Designing a minibinder against TerB

How do you grip a protein surface made mostly of phenylalanine rings, small hydrophobic side chains and exposed backbone? There are few charges to pair with, so a binder has to match an oily shape while finding partners for the polar groups scattered through it. That is the problem posed by a site on our target, the tellurite resistance protein TerB from Micromonosporaceae.

Here is the target sequence: MTEYTDQERQTLRTAAFGAVFLVSHADPGFFASFKESIAGAKALAGASPELQAVFKTGGLPEIPKGSPAELESGVITALQQSTGILQAKSPEDLTEFRSVIAAACDQVANASGGVKDTETAAIAKVHAALGS

And here is our starting minibinder, 87 residues long: SARRELRRFLDVVRDFLRKYRGVLEAEAARGIEVEEGDVTPEEVERLLAMADRLERDAPVPETERVLEAYGFTLMHIAFRVSEAERA

Here is the predicted structure of the unmutated complex.
């Protein structure tokens, strides 16, 4: 069983929920963004029990503060840091982390009918940050 | 209309909050305490009251701003409810 520190878990949570947030909010419109963010969060629950525990332990995920650009930068940084943490501690968890986030982003993009160009670009940034 | 769509989303928000209340109750029954910094049963009740007040009294743009401010909280709740349903 892989043990992560409190800070490592927070980084992983920020990365996962942040990725969902970025993709869902790349689409203009409050109702679409909200519906998509909920769909993505539900998809994260498809993770293994071990990764689910990482995502929920320590309470609410921390949101990078600032402008939309600063939030995006913070999420990208958290995704990159997560890759480093997981590669060092559990390459198997890294593989699943990439897969679960990709699946969540796909659910976000499909939740409002049809994938938009802005969502495709956001998904590409998430994949690049994950090295996937 | 915008008001009708917002009412539907507030229904979704309340549905998740009520389900999350059930998750917390089930965890409490098993001796699992709410973690520091997590959403407490008291906060769930305040959020439910807020949703009712927003639907009743607030302009649509104000309601949208409030729901956006709780975006990560609502995602966390949706995750927790979904995880519990899969168990």
């Amino acid at each position: 069983m892989t043990e992560y520190t409190d800070q490592e878990r927070q980084t992983l949570r920020t990365a996962a929920f942040g990725a969902v947030f970025l993709v869902s909010h790349a689409d203009p419109g409050f109702f679409a963004s909200f519906k998509e963010s909920i769909a993505g969060a539900k998809a994260l629950a498809g993770a293994s029990p071990e990764l689910q525990a990482v995502f929920k332990t320590g309470g609410l995920p921390e949101i990078p503060k600032g402008s939309p650009a600063e939030l995006e930068s913070g999420v990208i940084t958290a995704l990159q840091q997560s890759t480093g943490i997981l590669q060092a501690k559990s390459p198997e968890d890294l593989t699943e982390f990439r897969s679960v986030i990709a699946a969540a982003c796909d659910q976000v993009a499909n939740a409002s009918g049809g994938v938009k160009d802005t969502e495709t670009a956001a998904i590409a940034k998430v994949h690049a940050a994950l090295g996937s | 209309s915008a008001r009708r769509e917002l009412r539907r989303f507030l229904d979704v928000v309340r549905d998740f909050l009520r389900k999350y209340r059930g998750v917390l109750e089930a965890e409490a029954a098993r001796g699992i305490e709410v973690e520091e910094g997590d959403v407490t049963p008291e906060e769930v009740e305040r959020l439910l009251a807020m949703a009712d007040r927003l639907e009743r009294d607030a302009p649509v743009p104000e309601t949208e701003r409030v729901l956006e401010a709780y975006g990560f909280t609502l995602m966390h709740i949706a995750f927790r409810v979904s995880e519990a349903e899969r168990a």

All the structures and changes in binding we discuss come from computational prediction, with nothing measured at the bench.

At the start, the binder's first helix lies against the target's Phe31, Phe34 and Ile38. A binder loop follows the target loop from Thr57 to Leu60, and the third helix runs across the site, from the target's Phe30 past Phe21 and Phe17 to Lys56. Each step makes one mutation in the parent sequence, meaning the best design so far, and only an improvement is carried forward.

Step 1. We begin with H76L, in the third helix, and the predicted effect is negative. His76 rests against the target's Leu60 and Pro61, whereas leucine reaches only Leu60. Elsewhere, the binder's Asp38 loses touch with target Gly59, and its Ser82 loses a hydrogen bond to the backbone of target Lys42. A flat ring may fit this loop better than a branched side chain does. We keep histidine.

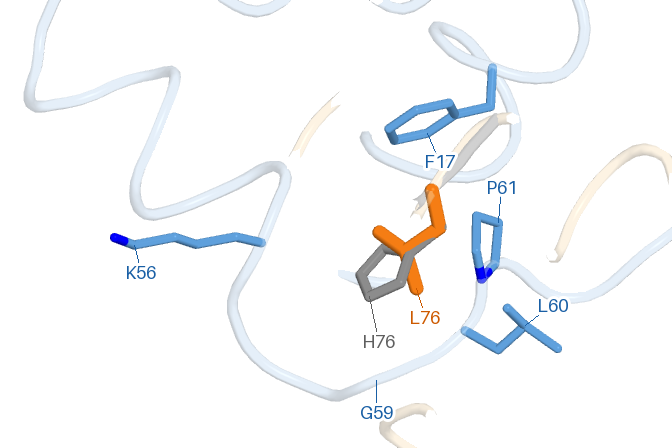
H76L is shown with the old side chain in gray, the new one in orange, and target residues, including Leu60 and Pro61, in blue. The close-ups each come from a single predicted structure, whose polar contacts are dashed; a bond that most other predictions lack is treated as absent in the text.

Step 2. G37M, in the binder's loop, has a negative predicted effect. Glycine only grazes the target's Gly59 and Leu60, and methionine finds no lasting partner. The neighbors rearrange: binder Asp38 gains a hydrogen bond to the backbone of target Gly59, while binder Glu35 loses one to Gly58, along with its contact with Thr57. Glycine permits backbone shapes that other residues resist, so the loop may depend on that freedom. Gly37 stays.

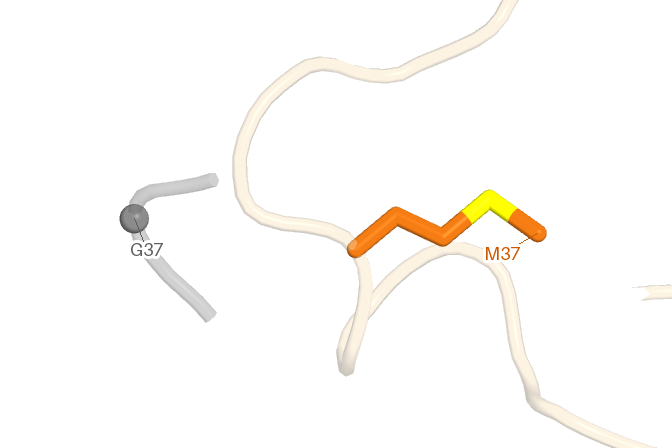
G37M is shown with the old binder laid onto the new pose, and no target residue is near enough to be drawn.

Step 3. For G71M, in the third helix, the predicted effect is positive. Glycine makes no consistent contact here, but methionine reaches the target's Phe21, Phe34 and Ser37. Its flexible, sulfur-containing chain suits aromatic neighbors and probably fills an empty space, and methionine also favors a helix more than glycine does. Meanwhile, binder Glu68 meets target His25, and binder Arg86 gains a hydrogen bond to the backbone of target Lys42. This variant becomes the parent sequence.

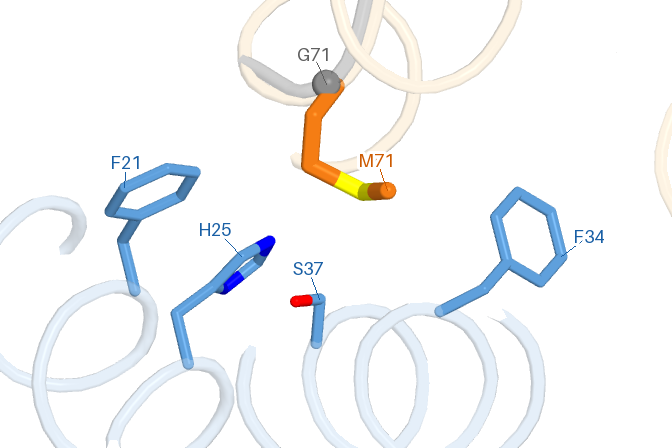
G71M appears with the target's Phe21, His25, Phe34 and Ser37.

Step 4. Farther along that helix we try R80F, and its predicted effect is negative. Arg80 lies against the target's Lys56, placing two positive charges close together. Phenylalanine keeps the contact and removes the repulsion, so you might expect it to help. The binder's Arg86 does lose its hydrogen bond to target Lys42, but the contacts offer no convincing explanation. We retain arginine.

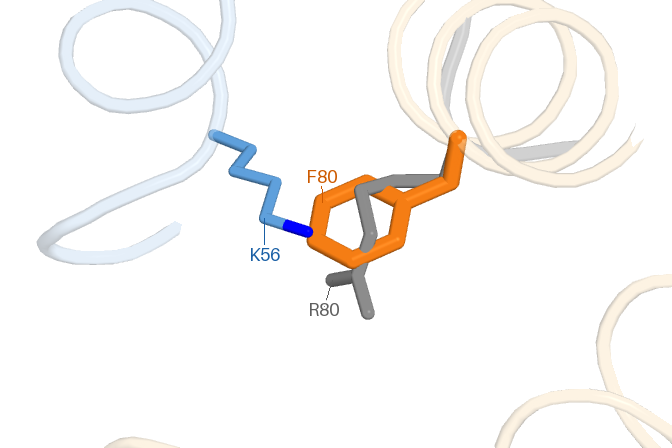
R80F is seen beside the target's Lys56.

Step 5. S82A, near the end of the third helix, is neutral in the prediction. Serine touches the target's Lys42 and donates a hydrogen bond to its backbone. Alanine preserves the contact without the bond, and binder Arg86 also loses its bond to that residue. These bonds seem to add little, perhaps because water can serve the same groups. The parent sequence stands.

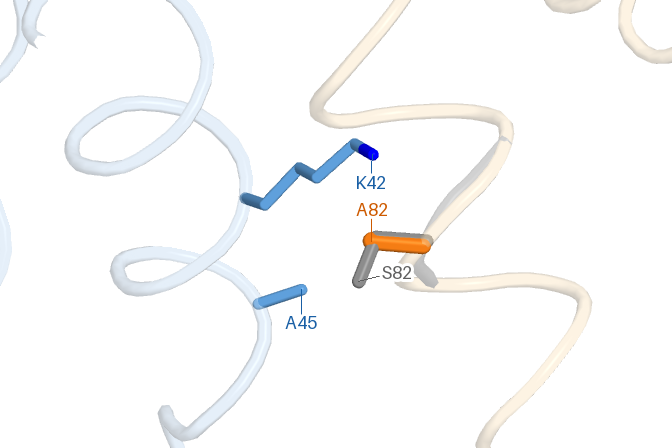
S82A is drawn with the target's Lys42 and Ala45.

Step 6. With F79H, also in the third helix, we get a negative predicted effect. Phe79 sits in a pocket formed by the target's Phe17, Leu44, Ala45, Gln52, Phe55 and Lys56. Histidine keeps the four hydrophobic partners and forms a hydrogen bond to Gln52, but no longer touches Lys56. That bond probably cannot repay the cost of putting a smaller, polar ring in such oily surroundings. We discard the mutation.

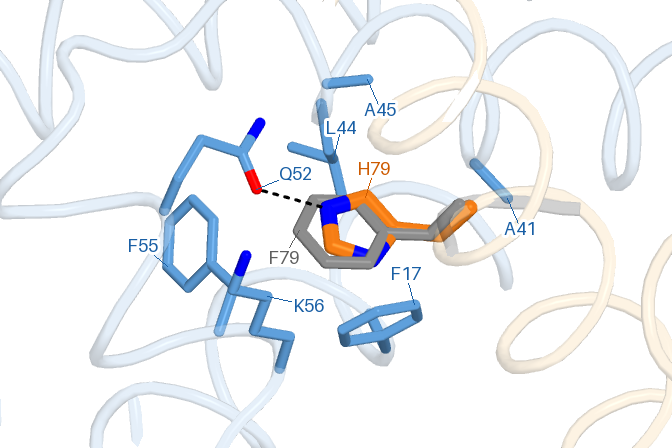
F79H is shown among target residues including Phe17, Leu44, Gln52 and Phe55.

Step 7. At the same position comes F79L, and the predicted effect is again negative. Leucine holds on to the target's Phe17, Leu44, Ala45 and Phe55, but falls short of Gln52 and Lys56. Taken with the histidine result, this suggests that neither a ring nor hydrophobicity is enough alone, and that the pocket prefers the full nonpolar bulk of phenylalanine. Phe79 remains.

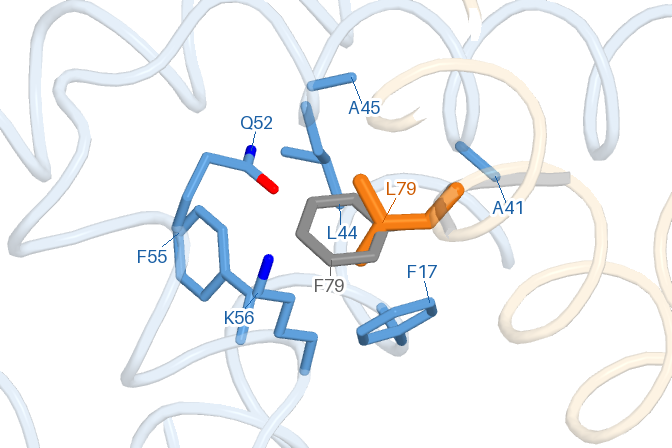
F79L is shown with target residues including Phe17, Leu44, Ala45 and Phe55.

Step 8. A2R, at the beginning of the first helix, leaves predicted binding essentially unchanged. Alanine touches the target's Phe31, and so does arginine. The longer, charged side chain picks up no additional partner, which may be why it makes so little difference. We stay with alanine.

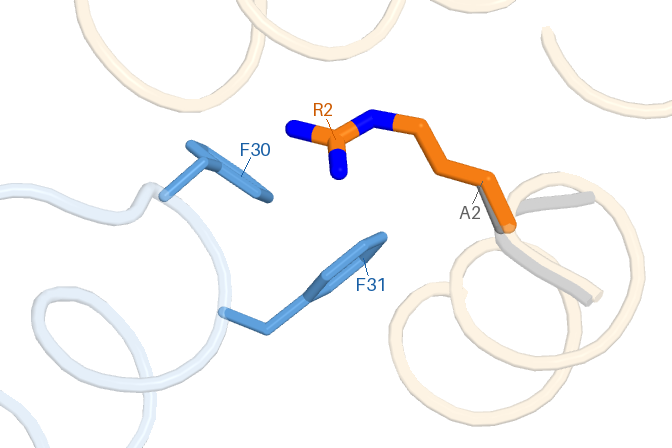
A2R appears alongside the target's Phe30 and Phe31.

Step 9. The predicted effect of E83A, late in the third helix, is neutral. Glu83 lies against the target's Gln52 and forms a salt bridge with Lys56, while alanine merely brushes Ala45 and Gln52. A salt bridge looks persuasive in a structure, but both charges must shed some water to form it, and here the gain and the cost may cancel. With no improvement, Glu83 stays.

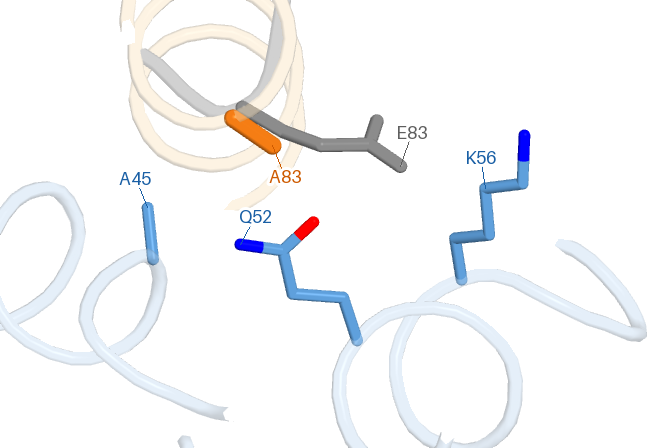
E83A is drawn with the target's Ala45, Gln52 and Lys56.

Step 10. Back in the first helix, F9V gives a positive predicted effect. Valine touches the same target rings as phenylalanine does: Phe30, Phe31 and Phe34. The new contacts appear around it, as the binder's Val12, Glu68 and Met71 reach the target's Phe34, Phe30 and His25, respectively. A plausible reading is that a smaller side chain lets both helices settle more closely around this aromatic cluster. Val9 joins Met71 in the parent sequence.

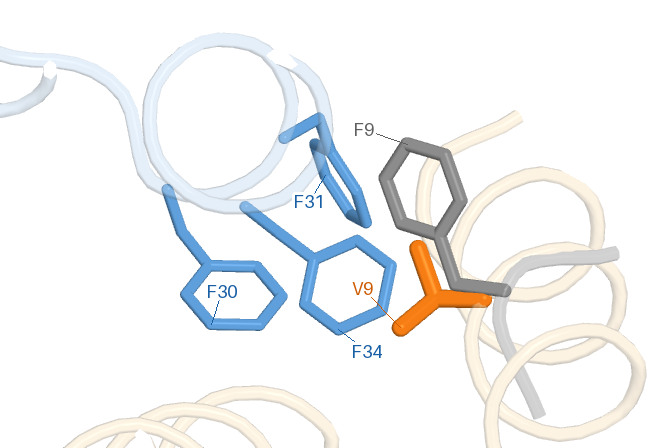
F9V is seen with the target's Phe30, Phe31 and Phe34.

Step 11. S82A returns on this new parent sequence, and once more the predicted effect is neutral. Alanine still touches the target's Lys42 and gives up serine's hydrogen bond to its backbone, this time with no losses elsewhere. The bond now looks dispensable in two backgrounds, though we gain nothing by removing it and keep serine.

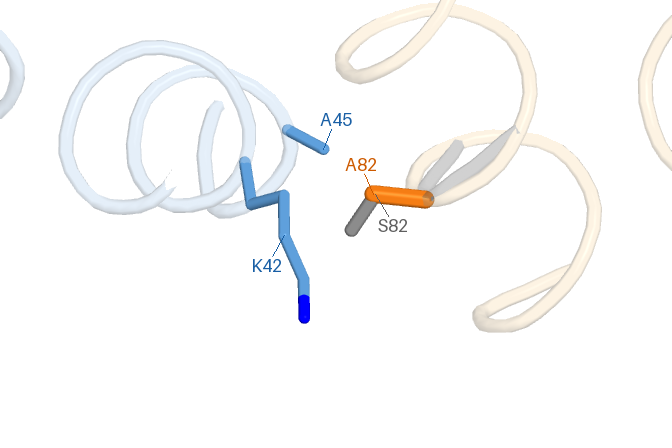
S82A is shown next to the target's Lys42 and Ala45.

Step 12. When we make F72A, in the third helix, predicted binding stays about level. Phe72 spans the target's Phe17, Gly18, Phe21, Pro61 and Ile63, and alanine retains only Ile63. The binder's Val39 and Thr73 also let go of target Leu60, and its Met71 leaves target His25. The contacts do not explain why so much can be lost so cheaply. We carry Phe72 onward.

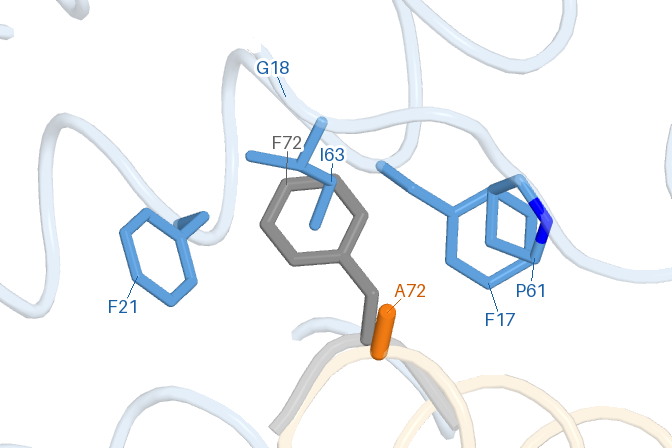
F72A appears with the target's Phe17, Gly18, Phe21, Pro61 and Ile63.

Step 13. One helical turn earlier we make E68V, and the predicted effect is strongly negative. Glu68 forms a hydrogen bond with the target's His25 and leans on Phe30. Valine cannot make that bond, and it turns up against a different patch, the target's Ile38, Ala41 and Lys42. This suggests that the binder has shifted, and that glutamate helps set its position. Valine's weaker preference for helices could also contribute. We keep glutamate.

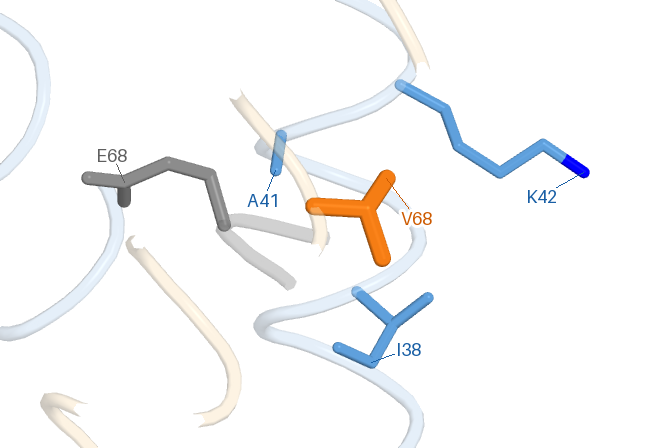
E68V is shown with the old binder laid onto the new pose, beside the target's Ile38, Ala41 and Lys42.

Step 14. L74I, in the middle of the third helix, has a neutral predicted effect. Leucine only skims the target's Phe34 and Ile38, while isoleucine makes steadier contact with Phe34. Against that, the binder loses contacts from Phe16 to target Lys42 and from Met71 to target His25, plus the hydrogen bond from Glu35 to target Gly59. These changes may offset one another, and the parent sequence is unchanged.

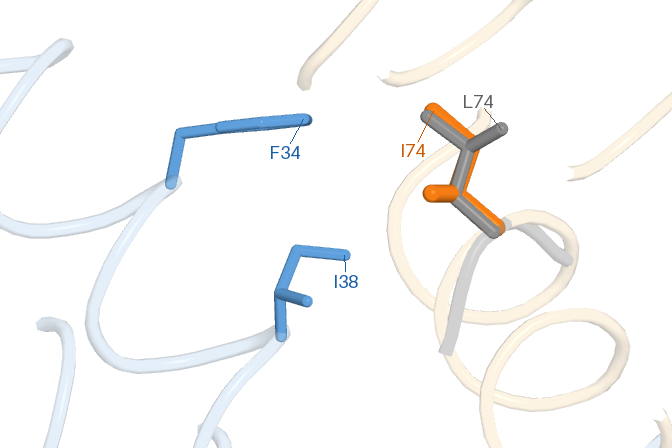
L74I is drawn beside the target's Phe34 and Ile38.

Step 15. We revisit position 76 with H76W, which comes out neutral in the prediction. Tryptophan keeps histidine's contacts with the target's Leu60 and Pro61 and adds Phe17, Lys56 and Gly59. However, the binder's Glu68, Phe72 and Phe79 lose touch with the target's Phe30, Gly18 and Gln52, respectively. Both rings reach Pro61 where leucine does not, which supports a preference for a flat side chain, with no evident reward for extra size. Histidine stays.

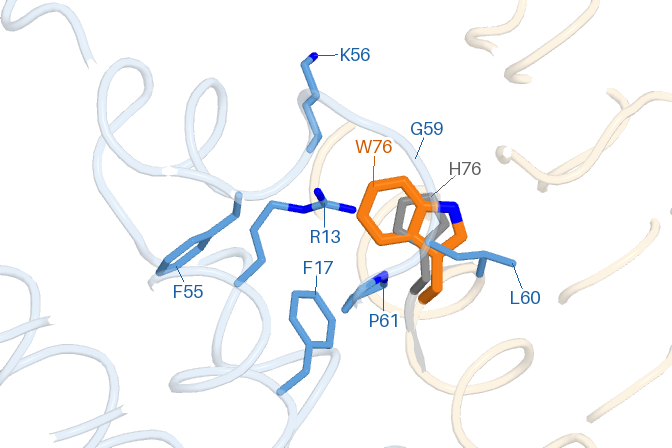
H76W is shown among target residues including Phe17, Lys56, Gly59, Leu60 and Pro61.

Step 16. In the first helix, L6F makes no appreciable difference to predicted binding. Leucine touches the target's Phe31, and phenylalanine reaches Phe30 as well, while binder Glu35 loses its hydrogen bond to the backbone of target Gly59. The aromatic cluster seems to tolerate another ring here without benefiting from it, so we keep leucine.

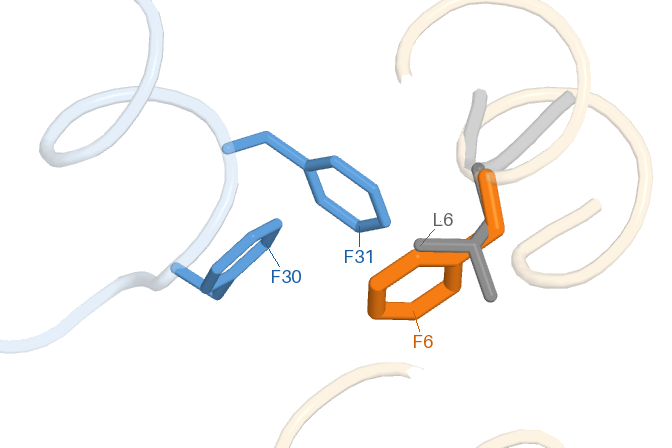
L6F is seen with the target's Phe30 and Phe31.

Our best design is therefore the one from step 10, carrying G71M and F9V. It is predicted to bind far better than the starting design, and its interface is modelled with confidence.

Here is its sequence: SARRELRRVLDVVRDFLRKYRGVLEAEAARGIEVEEGDVTPEEVERLLAMADRLERDAPVPETERVLEAYMFTLMHIAFRVSEAERA

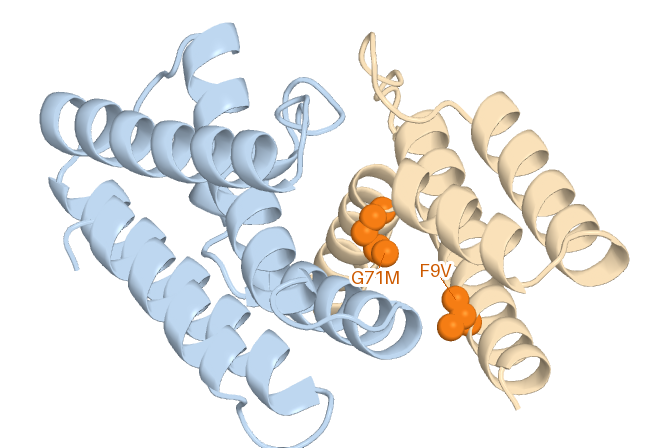
The whole final complex is shown with the target in pale blue, the binder in pale orange, and the side chains that differ from the start as orange spheres.

So what does this target want from a binder? The predictions favor an interface carried by the third helix, with hydrophobic side chains sized to their surroundings. That means methionine at 71 to reach the target's Phe21 and Phe34, phenylalanine at 79 for the pocket around Phe17, Leu44 and Phe55, and a flat ring at 76, either histidine or tryptophan, against Leu60 and Pro61. They also favor glutamate at 68, within hydrogen-bonding reach of the target's His25, and a compact valine at 9, where the first helix meets the phenylalanine cluster.

Binder positions 2, 6, 72, 74, 82 and 83 each tolerate the one replacement tried, even where it removes a ring, a hydrogen bond or a salt bridge. The predictions argue against a smaller or more polar residue at 79, leucine at 76, phenylalanine in place of Arg80, methionine in place of the loop's Gly37 and, most strongly, valine in place of Glu68.